Shaping a minibinder against a bacterial GIY-YIG domain protein

A proline sits in a surface loop of our target, a bacterial GIY-YIG domain-containing protein. It follows a tyrosine on a strand, and charged residues line the helices nearby. A helical minibinder of 94 residues lies across this site.

Target sequence: MLAENIPLAGGYVYFMKNKSGSVLYIGSTENLLKRIWEHKSHAVEKSFTDKYNVEKLVYFECYPDLSLARDREYKLKKWRREKKENLINAKNKWQHDLAENWFDESYKQSEDFSTNNF

Starting binder: QRSEEELREELERDIRQLRQQAEELIERVREMAEEADDEEEREELREEIEALERILQKAEEIAKKAPKNLKQAIREIKMLLDVLRTLLEELEAQ

Folding the sequences together gives this model.
């Protein structure tokens, strides 16, 4: 199951990119698997109305709770783009989608009945 | 399957390592802040120290609650050790 590749944590900070890599999005969450699915599937309408569709998970960090993750998110958002890129490249130098295999057909079916179908 | 005593010994080692690494990083960042000429840089370095202190505070909270769930405490302390390693790598990339 794809969830076994995600360490159990109280909070996560993550970086996502669109297909071209021109957009870098930083967020934090208590549930990384669900949040990344929401980005990929556009299930959270406010987040996907951005003109830049983020789809690749390029980096994440794990924390014992959301408060520490939010502190890190705040700090990271102040960084210049090149410093953020250096952080990603130190751990994921080819910037592969770390979530490429997280969502098998079973997971997709359980989430596809979201509000997107009316 | 590890005994409670083995888990407690592992947790104590990890906490000791975390305290040592965090205190070393705090001292290193404090020295950088004393040498900085730019007030914006000094303020950024002070924020780094505060973040490290929050990590130490969280580690003490985890240690206090650890008897209730030693495996969870170990997992959480190892997460904080990963955070410290990331921060050290950021400092060394300078």
């Amino acid at each position: 199951m794809l969830a076994e590749n995600i360490p159990l944590a109280g909070g996560y900070v993550y970086f996502m990119k669109n297909k071209s890599g021109s957009v870098l999005y930083i967020g934090s969450t208590e549930n990384l698997l669900k949040r990344i699915w929401e980005h990929k599937s556009h299930a959270v309408e406010k987040s996907f109305t951005d003109k830049y569709n983020v789809e690749k998970l390029v980096y994440f960090e794990c924390y014992p709770d959301l408060s520490l993750a939010r502190d890190r998110e705040y700090k990271l958002k102040k960084w210049r783009r090149e410093k953020k890129e250096n952080l990603i490249n130190a751990k994921n130098k080819w910037q592969h989608d770390l979530a490429e295999n997280w969502f098998d057909e079973s997971y997709k079916q359980s989430e596809d009945f979201s509000t997107n179908n009316f | 399957q590890r005994s409670e005593e083995e888990l407690r010994e592992e947790l104590e080692r990890d906490i000791r390592q975390l305290r040592q690494q965090a205190e070393e990083l705090i001292e290193r960042v404090r020295e950088m802040a004393e040498e900085a000429d730019d007030e914006e840089e000094r303020e950024e370095l002070r924020e780094e120290i505060e973040a490290l202190e929050r990590i130490l505070q969280k580690a003490e909270e985890i240690a206090k609650k650890a008897p209730k769930n030693l495996k969870q405490a170990i997992r959480e302390i190892k997460m904080l050790l990963d955070v410290l390693r990331t921060l050290l790598e950021e400092l060394e990339a300078q």

The proline is the target's P64 and the tyrosine its Y63. The binder's second helix supplies mostly salt bridges, and its third mostly nonpolar packing. All structures and binding effects here are computed, not measured. Each candidate carries mutations in the binder and is compared with the working design, the best so far.

We begin with V83→Y + E90→S. V83 packs against target Y63, while E90 forms a salt bridge with target R72 and leans on W79. Introduced into the binder, the pair gives a severely compromised predicted affinity. The tyrosine reaches target Y63 and R72, the serine only grazes W79, and the binder shifts, its I62 leaving target P64. Added bulk, the lost bridge or both could be responsible.

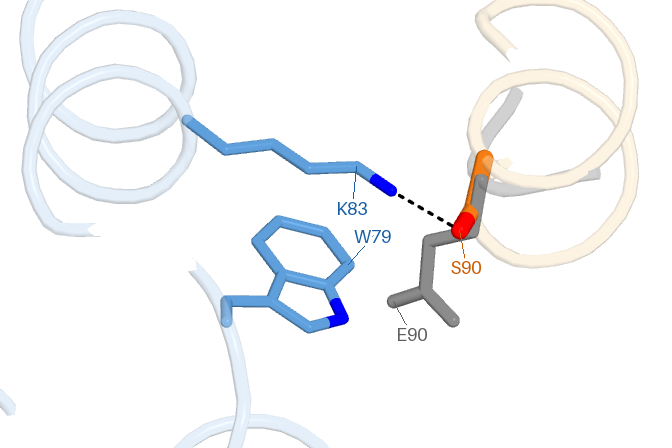
E90→S near target W79 and K83, with the old binder overlaid on the new pose; old side chains are gray, new ones orange and target residues blue. Throughout, dashed lines are the polar contacts of just the one model drawn; the text follows the consensus of the predictions, so the two can differ.

Next is R54→K + E90→G, changing the residues that pair with target D71 and R72. The double mutation is predicted to spare affinity, and we keep the starting design. Lysine retains the bridge, but glycine has no steady contact. Binder I62 leaves target P64, while binder E44 and E47 gain contacts with target K83 and K75, respectively, perhaps compensating.

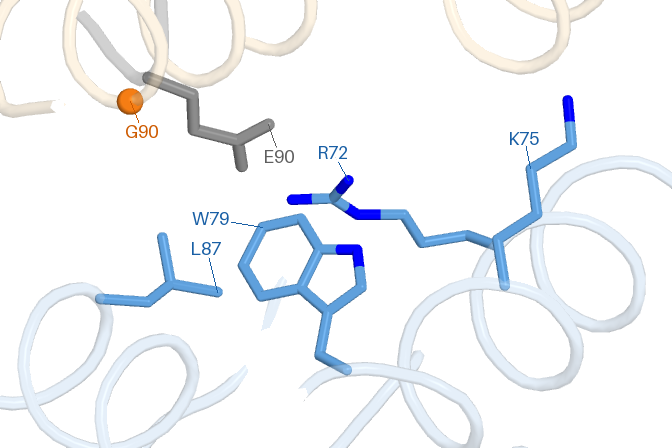
E90→G with target R72, K75, W79 and L87.

Now take R54→K alone, at the bridge to target D71. This variant is predicted to bind more avidly, and it becomes the working design. The same bridge forms, so the contacts do not explain the gain. The comparison does suggest that E90→G cancels a benefit in the previous candidate.

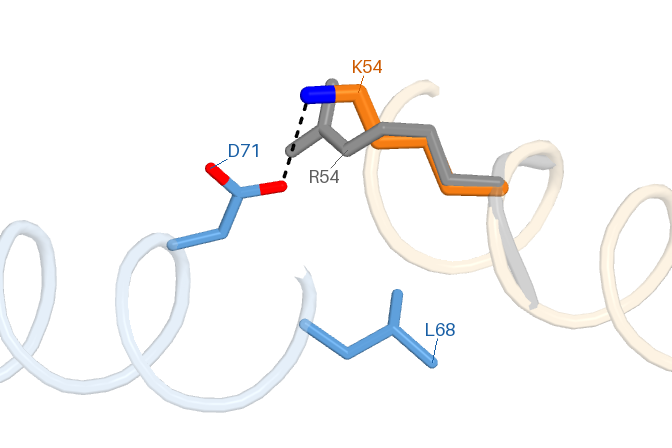
R54→K with target L68 and D71.

A51→M replaces an alanine that has no steady target contact. Predicted affinity following this mutation turns out essentially unchanged, and alanine stays. Methionine reaches target Y63, but an extra contact need not add strength.

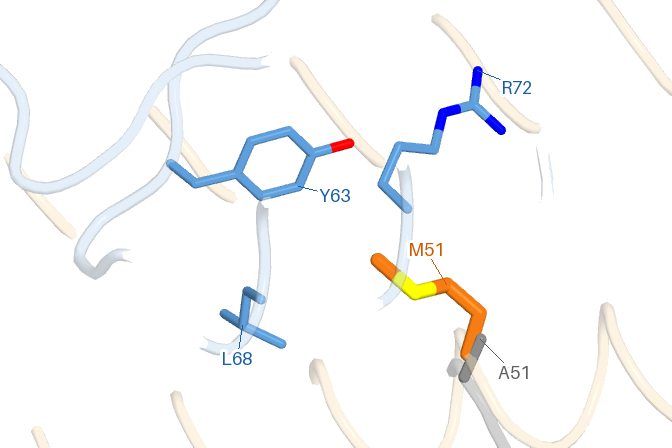
A51→M with target Y63, L68 and R72.

Let's talk about K54→R + L91→A. K54 pairs with target D71, whereas L91 has no steady partner. The combination hurts predicted binding. Arginine still makes the bridge, and alanine makes no lasting contact. This fits the earlier preference for lysine, though the loss of leucine may contribute.

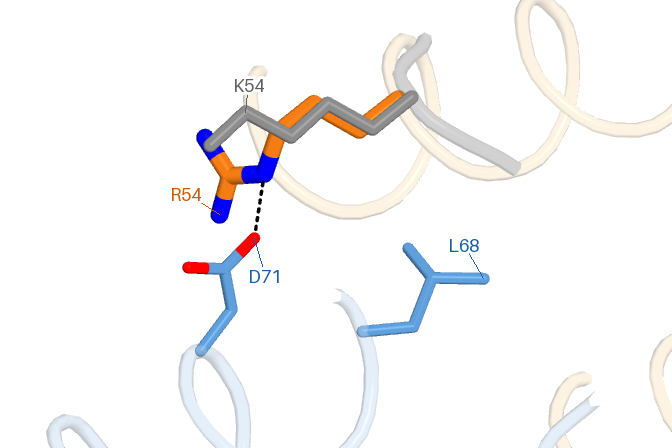
K54→R with target L68 and D71.

In T86→L + A93→M, the threonine only brushes target Y59, E61, R72, L87 and K91, and the alanine has no steady contact. Predicted affinity is unaltered, so neither mutation is kept. Leucine rests against target E61, a charged partner that probably offers it little, and methionine finds no stable partner.

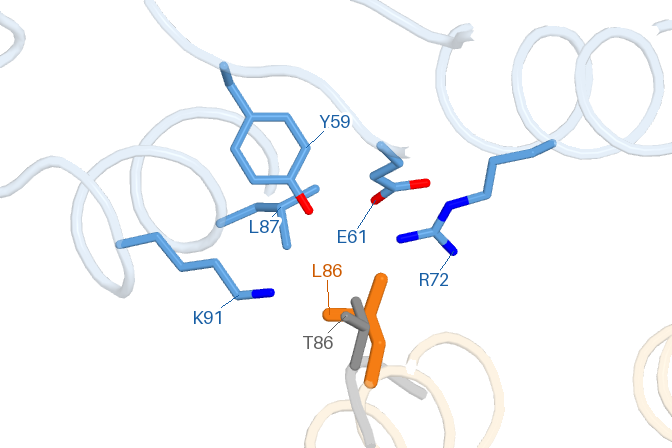
T86→L with target Y59, E61, R72, L87 and K91.

E47→D + E76→Y alters a salt bridge to target K78 and a contact with P64. Placed in the binder, these mutations leave modelled affinity about where it was and are set aside. The shorter aspartate scarcely reaches target K78, while tyrosine still lies against P64. Binder R75 gains a hydrogen bond to the backbone of target L8, and binder M79 leaves P64. Gains and losses may balance.

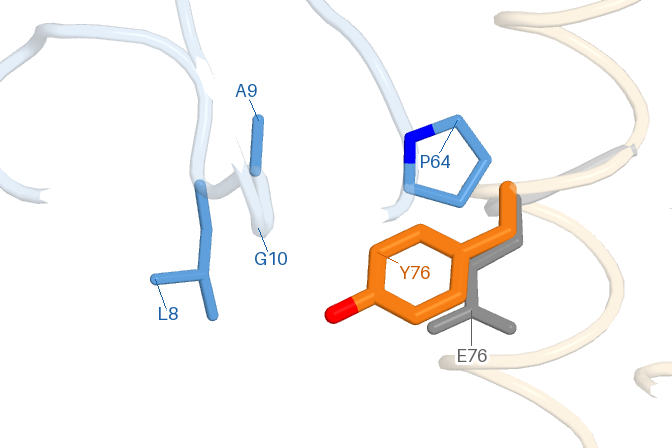
E76→Y with target L8, A9, G10 and P64.

A66→G + V83→A trims a residue with no steady contact and the valine on target Y63. The mutations are predicted to preserve affinity, and the working design stands. Glycine stays clear of the target, and alanine still meets Y63, so a small side chain appears sufficient there.

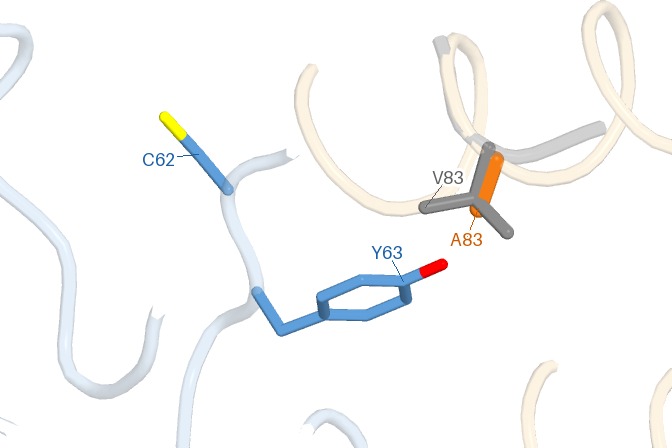
V83→A with target C62 and Y63.

Consider R75→N + M79→L. R75 lies against target L8, and M79 against target A9, C62, Y63 and P64. This variant is predicted to bind more tightly, and both mutations join K54 in the working design. Asparagine hydrogen-bonds to the backbone of target L8, while leucine keeps A9, Y63 and P64 but gives up C62. A short polar group suits exposed backbone, and leucine may lose less flexibility than methionine on binding. We cannot divide the credit between them.

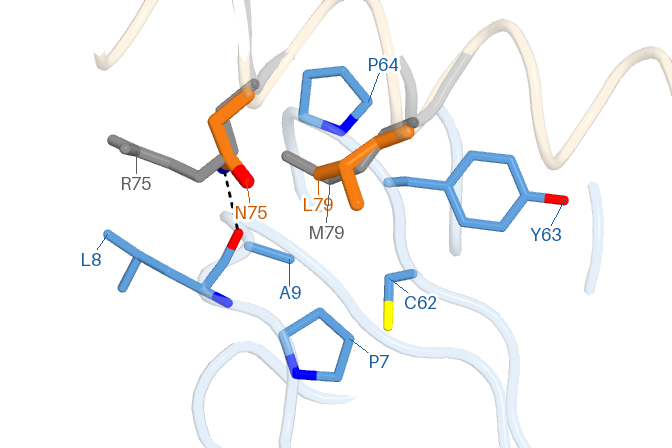
R75→N + M79→L with target P7, L8, A9, C62, Y63 and P64.

A93→M now comes alone, at a position with no steady target contact. Computed affinity turns out about the same, and the mutation is dropped. Methionine touches target N86, probably too peripheral a contact to matter.

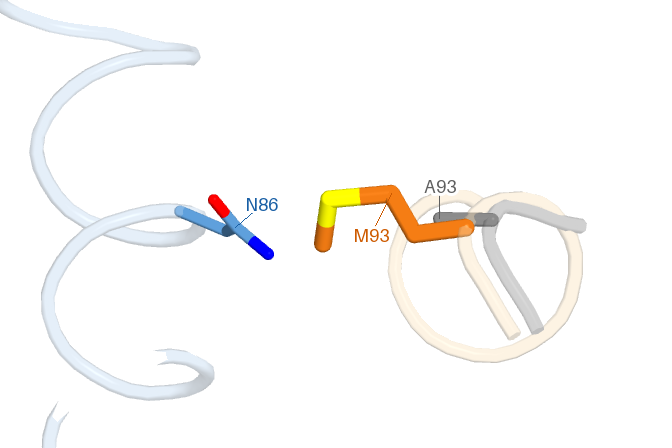
A93→M with target N86.

Let's turn to K58→L. This lysine packs against target P64 and L68 and forms a salt bridge with D65. The mutation badly hurts predicted binding. Leucine keeps the packing but cannot pair with the aspartate, which points to the charge as the important feature. Lysine can do both jobs, with a hydrocarbon stem and a positive tip.

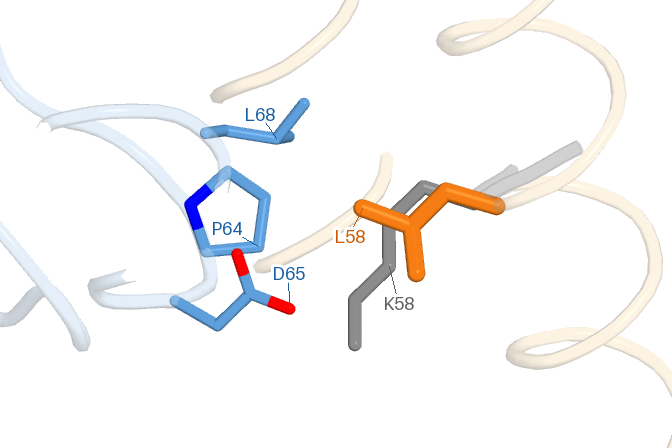
K58→L with target P64, D65 and L68.

E76→N changes a glutamate resting on target P64. Its predicted affinity falls in the same class as the working design's, and we retain glutamate. Asparagine also meets the proline, as tyrosine did, so this contact seems to need no particular charge.

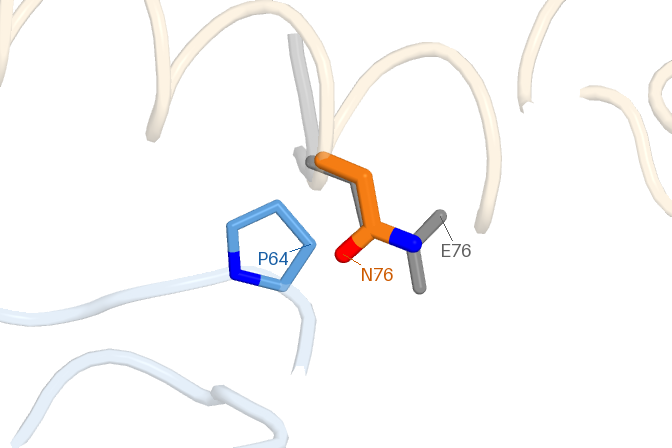
E76→N with target P64.

V83→Y + L87→W enlarges the valine on target Y63 and a binder leucine that grazes target R72. Together they give a sharply reduced predicted affinity. Tyrosine again contacts target Y63 and R72, tryptophan only skims target K75, and binder R85 comes near the like-charged target K91. Both candidates with Y83 fare badly, suggesting crowding, although the tyrosine is never tested alone.

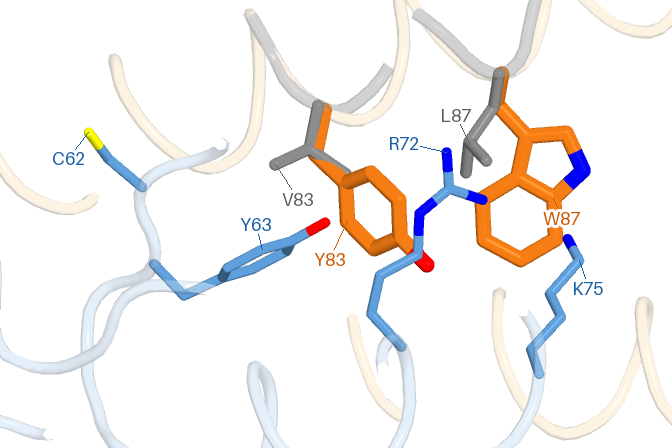
V83→Y + L87→W with target C62, Y63, R72 and K75.

Next comes L79→F + E90→D. L79 sits on target A9, Y63 and P64; E90 bridges to target R72, packs on W79 and L87, and lies near the like-charged E61. The mutations heavily compromise predicted affinity. No reliable bound arrangement emerges, so new contacts cannot be described. The ring may be too bulky, or the aspartate too short.

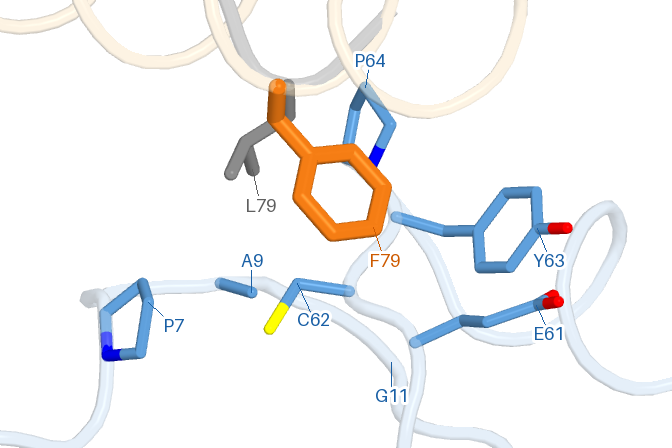
L79→F overlaid on the earlier design's pose, with target P7, A9, G11, E61, C62, Y63 and P64.

E47→D + A93→M revisits the bridge to target K78 and the alanine without a steady partner. The variant is expected to bind about as well as the working design, which stays. Aspartate again barely reaches target K78, and methionine brushes target N86, L87 and A90. A new bridge from binder E44 to target K83 may offset the weakened one.

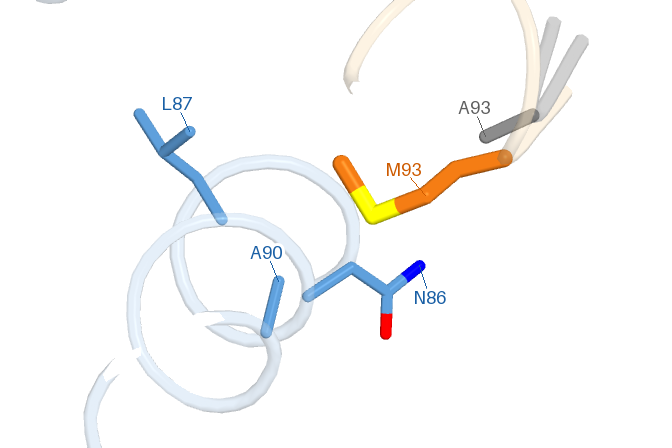
A93→M with target N86, L87 and A90.

A51→M + V83→A enlarges an alanine with no steady contact and shrinks the valine on target Y63. Predicted affinity turns out unchanged, and neither is adopted. Both new residues touch target Y63, and methionine also reaches R72. Binder E44 pairs with target K83, and binder K54 packs against D71. Once again, added contacts bring no evident gain.

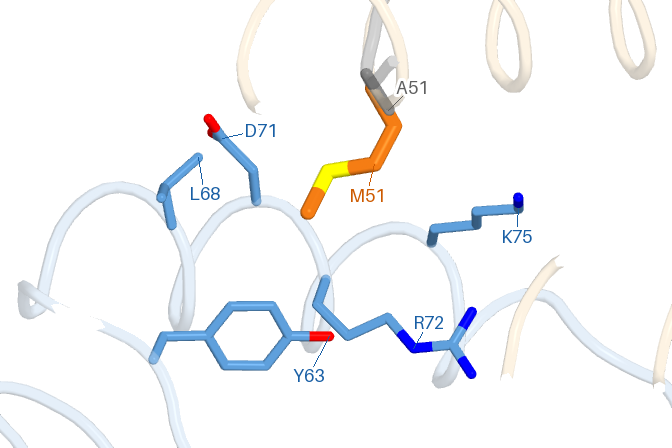
A51→M with target Y63, L68, D71, R72 and K75.

The best design overall carries R54→K + R75→N + M79→L. It is predicted to bind better than the start, with a confidently modelled interface.

Final binder: QRSEEELREELERDIRQLRQQAEELIERVREMAEEADDEEEREELREEIEALEKILQKAEEIAKKAPKNLKQAINEIKLLLDVLRTLLEELEAQ

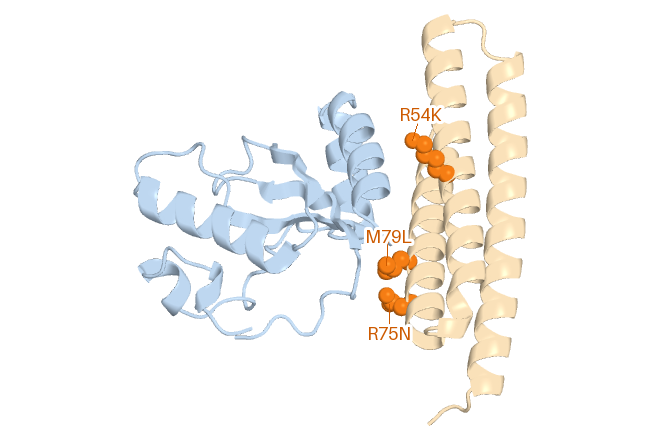
The final complex, with the target pale blue, the binder pale orange and side chains that differ from the start as orange spheres.

What does this target want? The predictions favor compact packing around its Y63 and P64, supplied by binder I62, L79, L80 and V83. Leucine at 79 is favored together with asparagine at 75, which bonds to the backbone of target L8. Valine or alanine serves at 83. Aromatic rings at 79 or 83 are best avoided, though that evidence comes only from paired mutations.

Around this patch, the predictions favor complementary charges. The clearest need is binder K58 facing target D65, where leucine is no substitute. Lysine is preferred to arginine at 54, opposite target D71, and glutamate looks worth keeping at 90, opposite target R72. Binder positions 47 and 76 appear more forgiving, and larger nonpolar side chains at 51, 86 and 93 offer no predicted advantage.